Substitutions in a minibinder against a DUF4019 domain protein

The target was a DUF4019 domain-containing protein from a Pseudomonadota bacterium.

Target sequence: MKKHTRLFVTVLTFISLSTINAQISEQSAKNISNQLFNSCEKNNYKSVADILAYHGSDESRLYKDTYNYSNSKEASDVKRFCNRLKAMIEISDSYELGKLRSRKIYGQEVKSLDVTFKSGNQKIKNKLIFIDIKGATAVYKFE

The 67-residue helical binder began as: MTRKEKFEAIIDMAYDMALDYRKLKPGSEEAVKLADKIIQYLKLDKDLGVPSDELKEKIGEIEDLIQ

Predicted complex (target, then binder):
């Protein structure tokens, strides 16, 4: 009786871990996006670097790493990314996070979250693109 | 952010979009939509005031890239 119970719990634990690694939910993407915007606004650049996909000149790190804020060039790149987001927020009355959609990039499925900035009657539509890096969700691009 | 800093960041984004535009098939739906978005970003300058001479030059480069 105890042996069957332990085996059953082990199987459920494995299934749960596999499910967690398989996808990001719309609510989780919205939470990450709000944390990203807030971190940029508060100049918490290390927190942004930890979740921002590397786009520098070291091709061996593309799609595999986030930024390292201790590196001065990478810190500059993270600050530049945050300045873009801050500018969009500051010129706008508000932003709204919309639908999470699946897209394919080079045969791999990625997740795209709609972001709409509103200023008076003007709407500016952007997207946040997410990828998985080492089992964690990272922000790949703001477009 | 100062007005100047906001303007520079918005133009910086528009420039990157213009480089992406150059990689798309001319006349494609994707290229037309991206060009429209770039133009929308350039029109935001009316809310941010008169650009510096350096920024005017960059705006000209963006316009050349999306022609």
């Amino acid at each position: 009786m105890k042996k069957h119970t332990r085996l059953f719990v082990t199987v459920l634990t494995f299934i749960s871990l596999s499910t967690i690694n398989a996808q990001i939910s719309e609510q989780s993407a919205k939470n990450i996006s709000n944390q990203l915007f807030n971190s940029c606004e508060k100049n918490n650049y290390k927190s942004v670097a930890d979740i921002l996909a590397y786009h520098g000149s070291d091709e061996s790190r593309l799609y595999k790493d986030t930024y390292n804020y201790s590196n001065s060039k990478e810190a500059s790149d993270v600050k530049r990314f945050c300045n873009r987001l801050k500018a969009m927020i500051e010129i706008s009355d508000s932003y709204e996070l919309g639908k999470l959609r699946s897209r394919k990039i080079y045969g791999q499925e990625v997740k795209s979250l709609d972001v709409t900035f509103k200023s008076g009657n003007q709407k500016i539509k952007n997207k946040l693109i997410f990828i998985d890096i080492k089992g964690a969700t990272a922000v790949y691009k703001f477009e | 952010m100062t007005r100047k800093e906001k303007f520079e960041a918005i133009i910086d984004m528009a420039y990157d979009m213009a480089l992406d535009y150059r990689k798309l098939k001319p006349g494609s739906e994707e290229a037309v939509k991206l060009a429209d978005k770039i133009i929308q970003y350039l029109k935001l300058d009316k809310d941010l005031g008169v650009p510096s001479d350096e920024l005017k030059e960059k705006i000209g480069e963006i316009e050349d890239l999306i022609q």

The site on the target combined a helical stretch, from Arg80 to Ile91, with strand residues Gln122 to Asn126, Phe142 and Glu143. It offered positive charges, including Arg80 and Arg84, alongside the nonpolar Ala87, Met88, Ile91, Ile124 and Phe142. The binder faced it with its first two helices. All structures and binding outcomes here were predicted from modelled interfaces, and none was measured. Each mutant was compared with the parent sequence, meaning the best design up to that point.

1. The first mutant combined Lys4 to Glu, Ile11 to Val and Asp64 to Lys, and in simulations of the complex it was predicted to bind more favorably than the parent sequence. Positions 4 and 11 lay in the first helix and position 64 in the third, and none made a lasting contact with the target before or after. The contacts therefore did not explain the gain, and no single substitution could be credited. All three were carried forward.

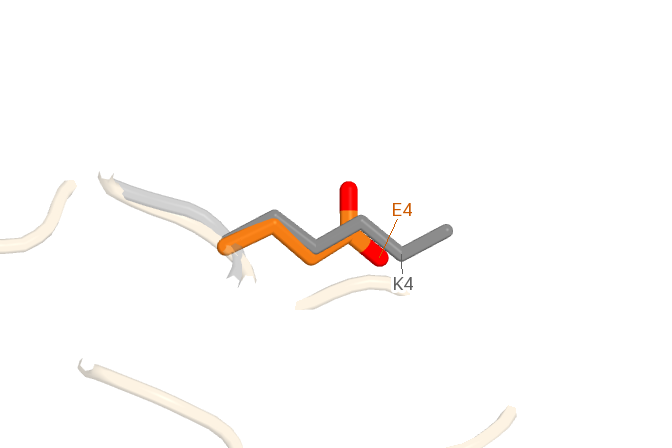
Lys4 to Glu, with no target residue near enough to draw; close-ups show the old side chain in gray, the new one in orange and target residues in blue. The close-ups each come from a single predicted structure, whose polar contacts are dashed; the discussion ignores those that don't recur across predictions.

2. Versus the parent sequence, Lys37 to Trp with Tyr41 to Thr and Leu44 to Val was predicted to bind far worse. All three sat in the second helix. Trp37 kept the lysine's hydrogen bond to the target's Lys125 backbone and lay along Lys125 to Lys127, but lost the bond to Glu143. Tyr41 had rested against the target's Met88 and Ile124 and hydrogen-bonded to Asn126, whereas threonine made no lasting contact. Val44 retained the target's Ile91 but lost Ile124, and the binder's Gln40 also let go of that strand. The shorter side chains probably left the nonpolar patch poorly covered, and the mutant was dropped.

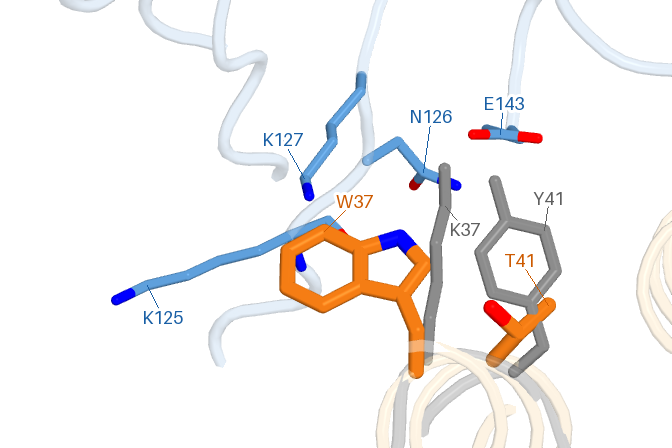
Lys37 to Trp and Tyr41 to Thr near the target's Lys125, Asn126, Lys127 and Glu143, with the old binder laid onto the new pose.

3. Bearing Lys6 to Ala, Asp12 to Asn and Leu48 to Met, the binder was predicted to hold the target less strongly. In the first helix, Ala6 still touched the target's Ala87 and Glu90, but neutral Asn12 lost the aspartate's salt bridges to Arg80 and Arg84. Met48, in the second helix, made fuller contact with the target's Ile91 than leucine had. Elsewhere, the binder's Arg3 gained a hold on Glu90, while its Met1 lost Asn83 and a hydrogen bond to Glu90, and its Met13 lost Phe142. The missing salt bridges may have contributed, but their effect was not isolated. The parent sequence stayed.

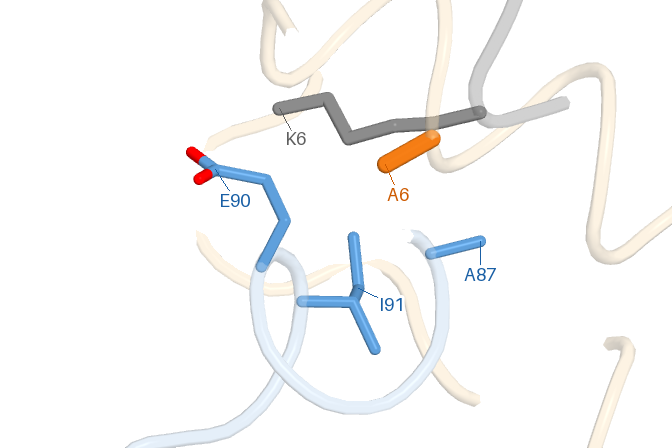
Lys6 to Ala beside the target's Ala87, Glu90 and Ile91.

4. With Tyr41 to Ala alone, the modelled complex was far less favorable than that of the parent sequence. Alanine only grazed the target's Ile124, giving up the ring's contact with Met88 and the hydroxyl's hydrogen bond to Asn126. The binder's Gln40 again lost its hold on the target's Lys123 backbone and Ile124, and a few new contacts along the first helix did not compensate. Tyrosine thus appeared to anchor the second helix, spanning the target's helix and strand with a nonpolar ring and a polar tip. It was retained.

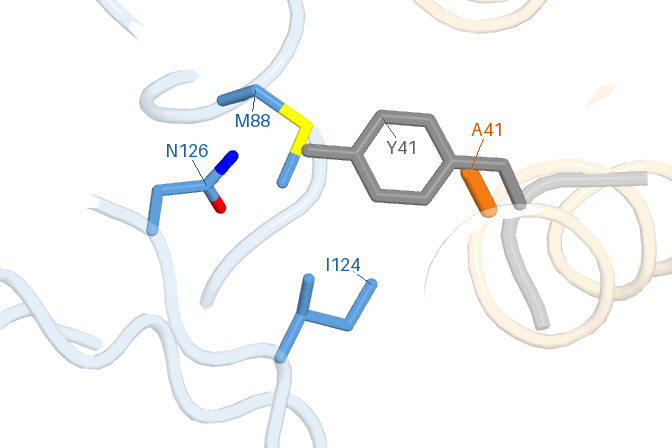
Tyr41 to Ala facing the target's Met88, Ile124 and Asn126.

5. Against the parent sequence, Ala9 to Lys with Ala14 to Met was expected to bind much worse. Both lay in the first helix, where Ala9 had brushed the target's Asn83, Arg84 and Ala87, and Ala14 had made no lasting contact. The mutant could not be placed reliably, so its contacts were unknown. A long, positive lysine may have been crowded and repelled near the target's arginines, or methionine may have disturbed the binder's own packing. Neither was kept.

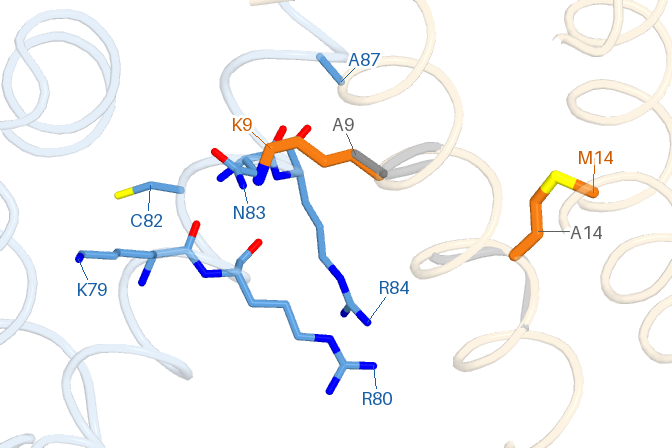
Ala9 to Lys and Ala14 to Met laid onto the earlier design's pose, near the target's Arg80, Asn83, Arg84 and Ala87.

6. Carrying Lys46 to Tyr, the binder engaged the target with essentially unchanged predicted strength. The lysine, in the second helix, had not been part of the interface. The new ring reached the target's Ile91, while the binder's Gln40 lost contact with Ile124. The gain and loss may have cancelled, or this peripheral contact may have been worth little. Lys46 remained.

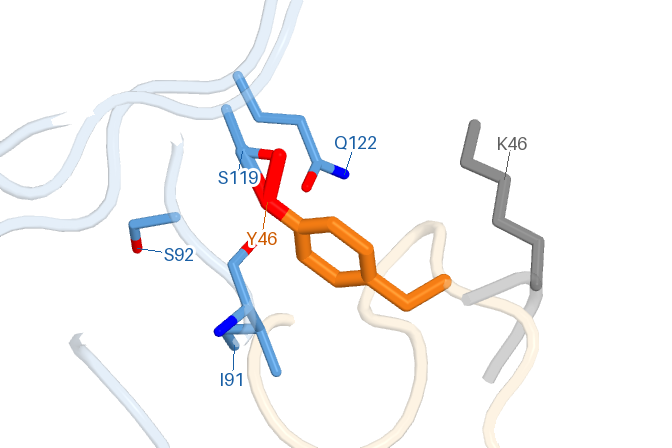
Lys46 to Tyr near the target's Ile91, Ser92, Ser119 and Gln122.

7. In simulations, the Asp16 to Ala mutant was computed to bind less favorably than the parent sequence. From the first helix, Asp16 had formed a salt bridge with the target's Arg84, which alanine only skimmed. With no other substitution present, this was good evidence that a negative charge here suited the arginine opposite. The aspartate was kept.

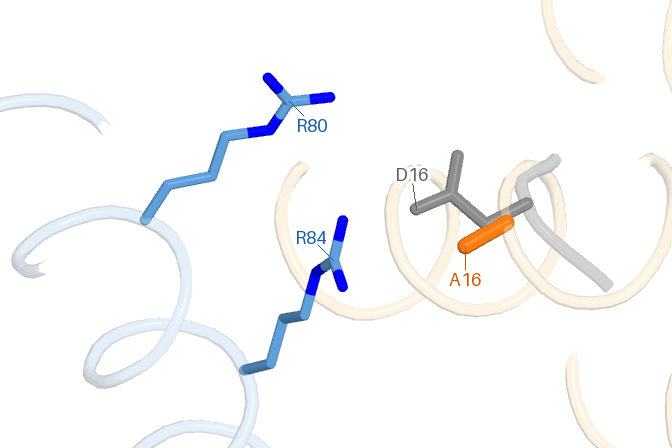
Asp16 to Ala opposite the target's Arg80 and Arg84.

8. Versus the parent sequence, Ala35 to Lys was predicted to bind better. Neither side chain at this second-helix position made a sustained contact with the target. The gain belonged to this one substitution, but the contacts did not account for it; an indirect effect on the binder's helices was one possibility. Lys35 joined the parent sequence.

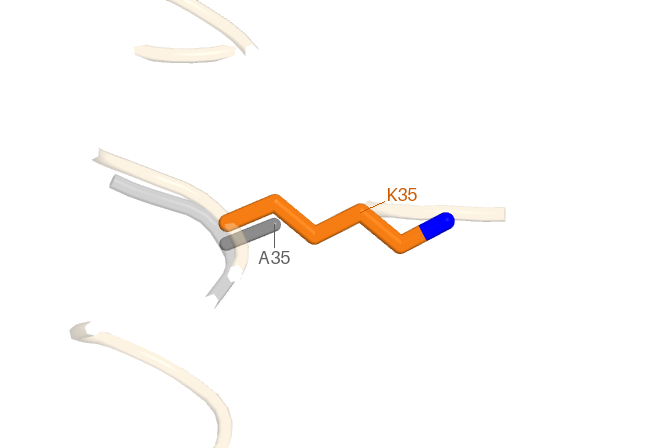
Ala35 to Lys, with no target residue close enough to be shown.

9. Bearing Lys6 to Tyr, Met13 to Leu and Asp16 to Arg, the binder had a far lower predicted affinity. No trustworthy arrangement of the complex emerged. In the parent's first helix, Lys6 had lain against the target's Ala87 and Glu90, Met13 against Arg84, Met88 and Phe142, and Asp16 had paired with Arg80 and Arg84. An arginine facing those arginines would be expected to repel them, consistent with the cost of removing the charge in mutant 7. The other substitutions could also have contributed, and all were discarded.

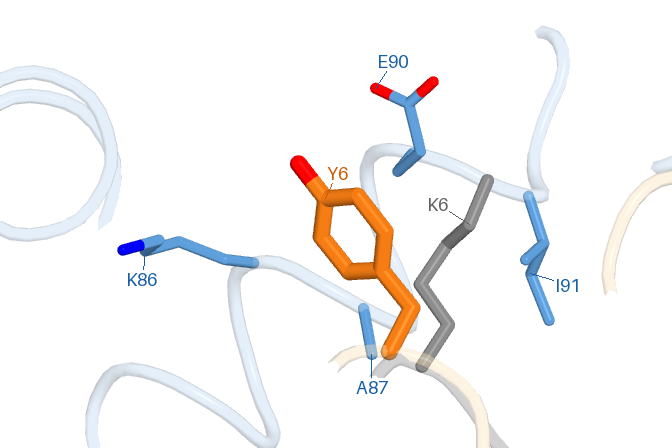
Lys6 to Tyr beside the target's Lys86, Ala87, Glu90 and Ile91.

10. The mutant with Asp12 to Ile and Met13 to Gln was predicted to bind about as favorably as the parent sequence. Ile12 gave up the salt bridges to the target's Arg80 and Arg84, and the binder's Asp16 lost Arg80 too. Gln13 lost Met88 but stayed against Arg84 and Phe142, adding hydrogen bonds to Arg84 and the Phe142 backbone. The binder's Ala9 and Leu44 also gained contact with Asn83 and Met88, respectively. These additions may have offset the lost charge pairs. Asp12 and Met13 were evidently replaceable together, but the pair was not adopted.

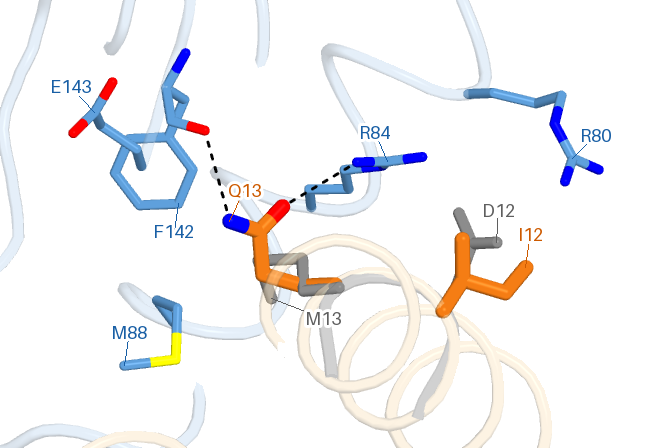
Asp12 to Ile and Met13 to Gln among the target's Arg80, Arg84, Met88, Phe142 and Glu143.

11. Compared with the parent sequence, Glu57 to Ala was computed to bind about equally well. This position lay in the third helix and stayed clear of the target with either side chain, so there was no direct interaction to gain or lose. Glu57 was left in place.

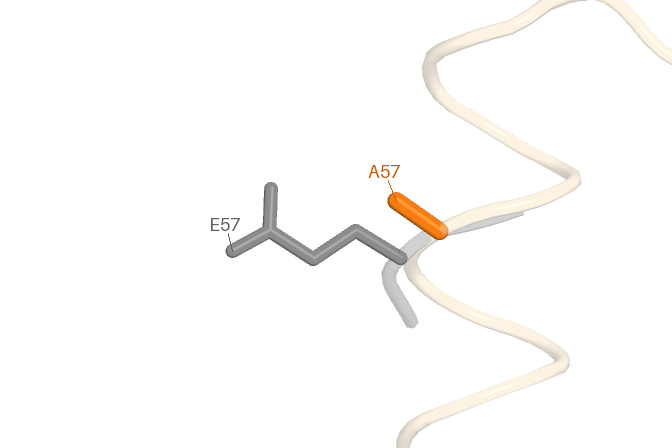
Glu57 to Ala, with no target residue within drawing range.

12. With Met13 to Glu and Tyr41 to Trp, the binder was predicted to grip the target far less strongly. Glu13 made a salt bridge to the target's Arg84 but left Met88 and Phe142, while the binder's Asp12 lost its bridges to Arg80 and Arg84. Trp41 touched the target's Met88 and Phe142 but lost Ile124 and Asn126, and the binder's Gln40 lost its hydrogen bond to the Lys123 backbone. The new acid seemed merely to take Arg84 over from its neighbor, and the larger ring did not reproduce tyrosine's link to the strand. Both were rejected.

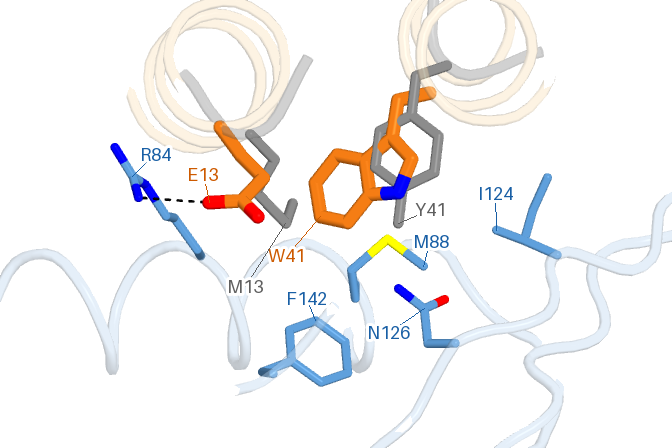
Met13 to Glu and Tyr41 to Trp against the target's Arg84, Met88, Ile124, Asn126 and Phe142.

13. In simulations, the combination of Lys6 to Met, Met13 to Glu and Tyr41 to Phe was predicted to bind far less favorably than the parent sequence. Its position on the target was too uncertain to read contacts from. Chemically, methionine removed the positive charge beside the target's Glu90, glutamate put a charge where Met13 had met Met88 and Phe142, and phenylalanine lacked the hydroxyl that had bonded to Asn126. The loss could not be apportioned among them, and none was carried forward.

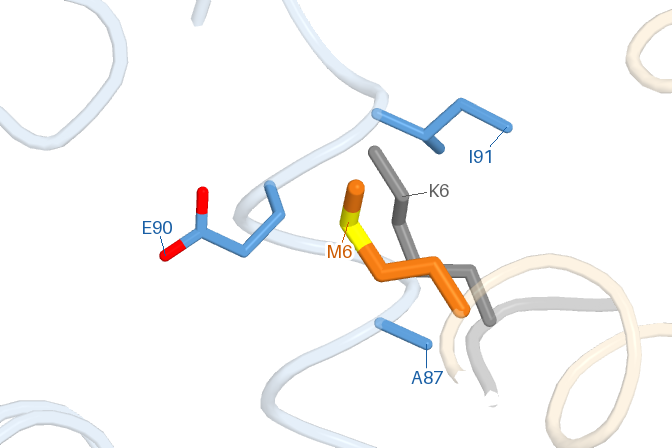
Lys6 to Met near the target's Ala87, Glu90 and Ile91.

14. Versus the parent sequence, Met13 to Glu with Lys37 to Gly and Gln40 to Asn was expected to bind far worse. Again the binder's placement was unreliable. Lys37 and Gln40 had hydrogen-bonded to the target's backbone at Lys125 and Lys123, respectively, with Gln40 also touching Ile124. Glycine has no side chain to offer and tends to loosen helices, while asparagine may have been too short. Glu13 had now accompanied large predicted losses three times, though never alone. The parent sequence stood.

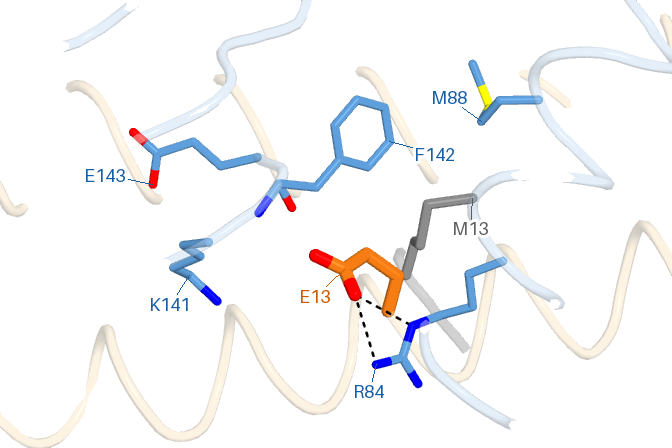
Met13 to Glu near the target's Arg84, Met88, Lys141, Phe142 and Glu143.

15. Bearing Asp20 to Glu, the binder showed about the same predicted strength. Asp20, in the first helix, had formed a salt bridge with the target's Lys141, which the longer glutamate did not maintain. That bridge probably contributed little, as is common for exposed pairs at an interface's rim. Asp20 stayed.

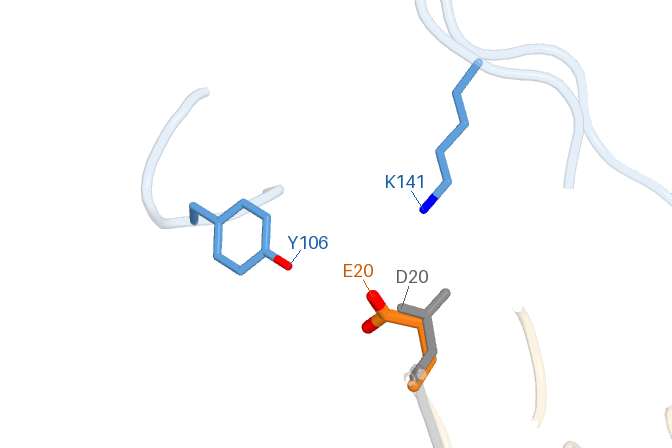
Asp20 to Glu near the target's Tyr106 and Lys141.

16. The mutant with Asp45 to Ala and Ile59 to Val was modelled as binding more favorably than the parent sequence. These positions, in the second and third helices, had no persistent target contact before or after. Alanine generally suits a helix better than aspartate, but the contacts offered no explanation and the two effects were not separated. Both were kept.

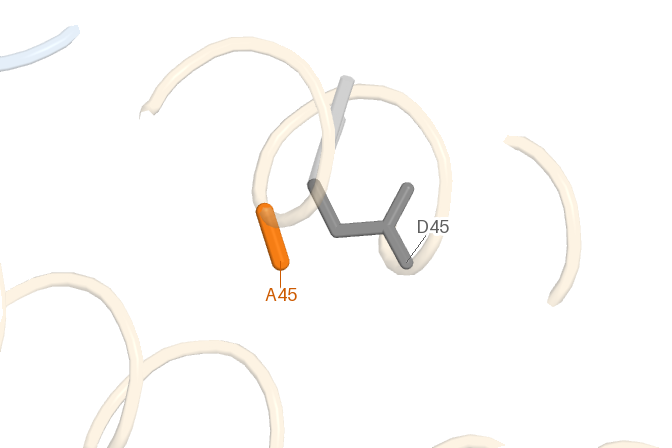
Asp45 to Ala, with no target residue near enough to appear.

This last mutant was the best design overall, predicted to bind far better than the starting one, with a confidently modelled interface. It carried Lys4 to Glu, Ile11 to Val, Ala35 to Lys, Asp45 to Ala, Ile59 to Val and Asp64 to Lys.

Final sequence: MTREEKFEAIVDMAYDMALDYRKLKPGSEEAVKLKDKIIQYLKLAKDLGVPSDELKEKVGEIEKLIQ

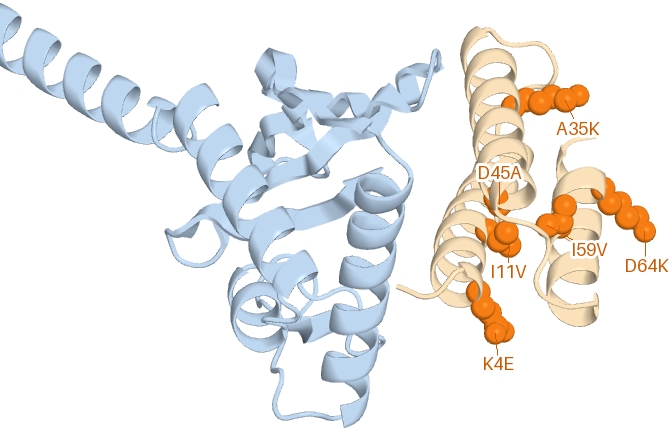
The whole final complex, with the target in pale blue, the binder in pale orange and side chains that differ from the start as orange spheres.

For this target, the predictions favored tyrosine at binder position 41, covering the target's Met88 and Ile124 and bonding to Asn126, and an acid at 16 facing Arg84. Those preferences had the support of single substitutions. More tentatively, they favored a small residue at 9, a long uncharged one at 13 against Phe142, and Lys37 and Gln40 reaching the target's strand backbone. The binder's Ile10 and Leu44 added nonpolar contact with Ile91, and its Met1 and Lys6 met Ala87 and Glu90. Asp12 paired with the target's arginines but was dispensable when Gln13 was present. The models argued against shrinking Tyr41 or removing the charge at 16 and, from combined substitutions only, against lysine at 9, arginine at 16 and glutamate at 13. Every predicted gain came from leaving the contact residues intact and changing positions with no lasting contact with the target.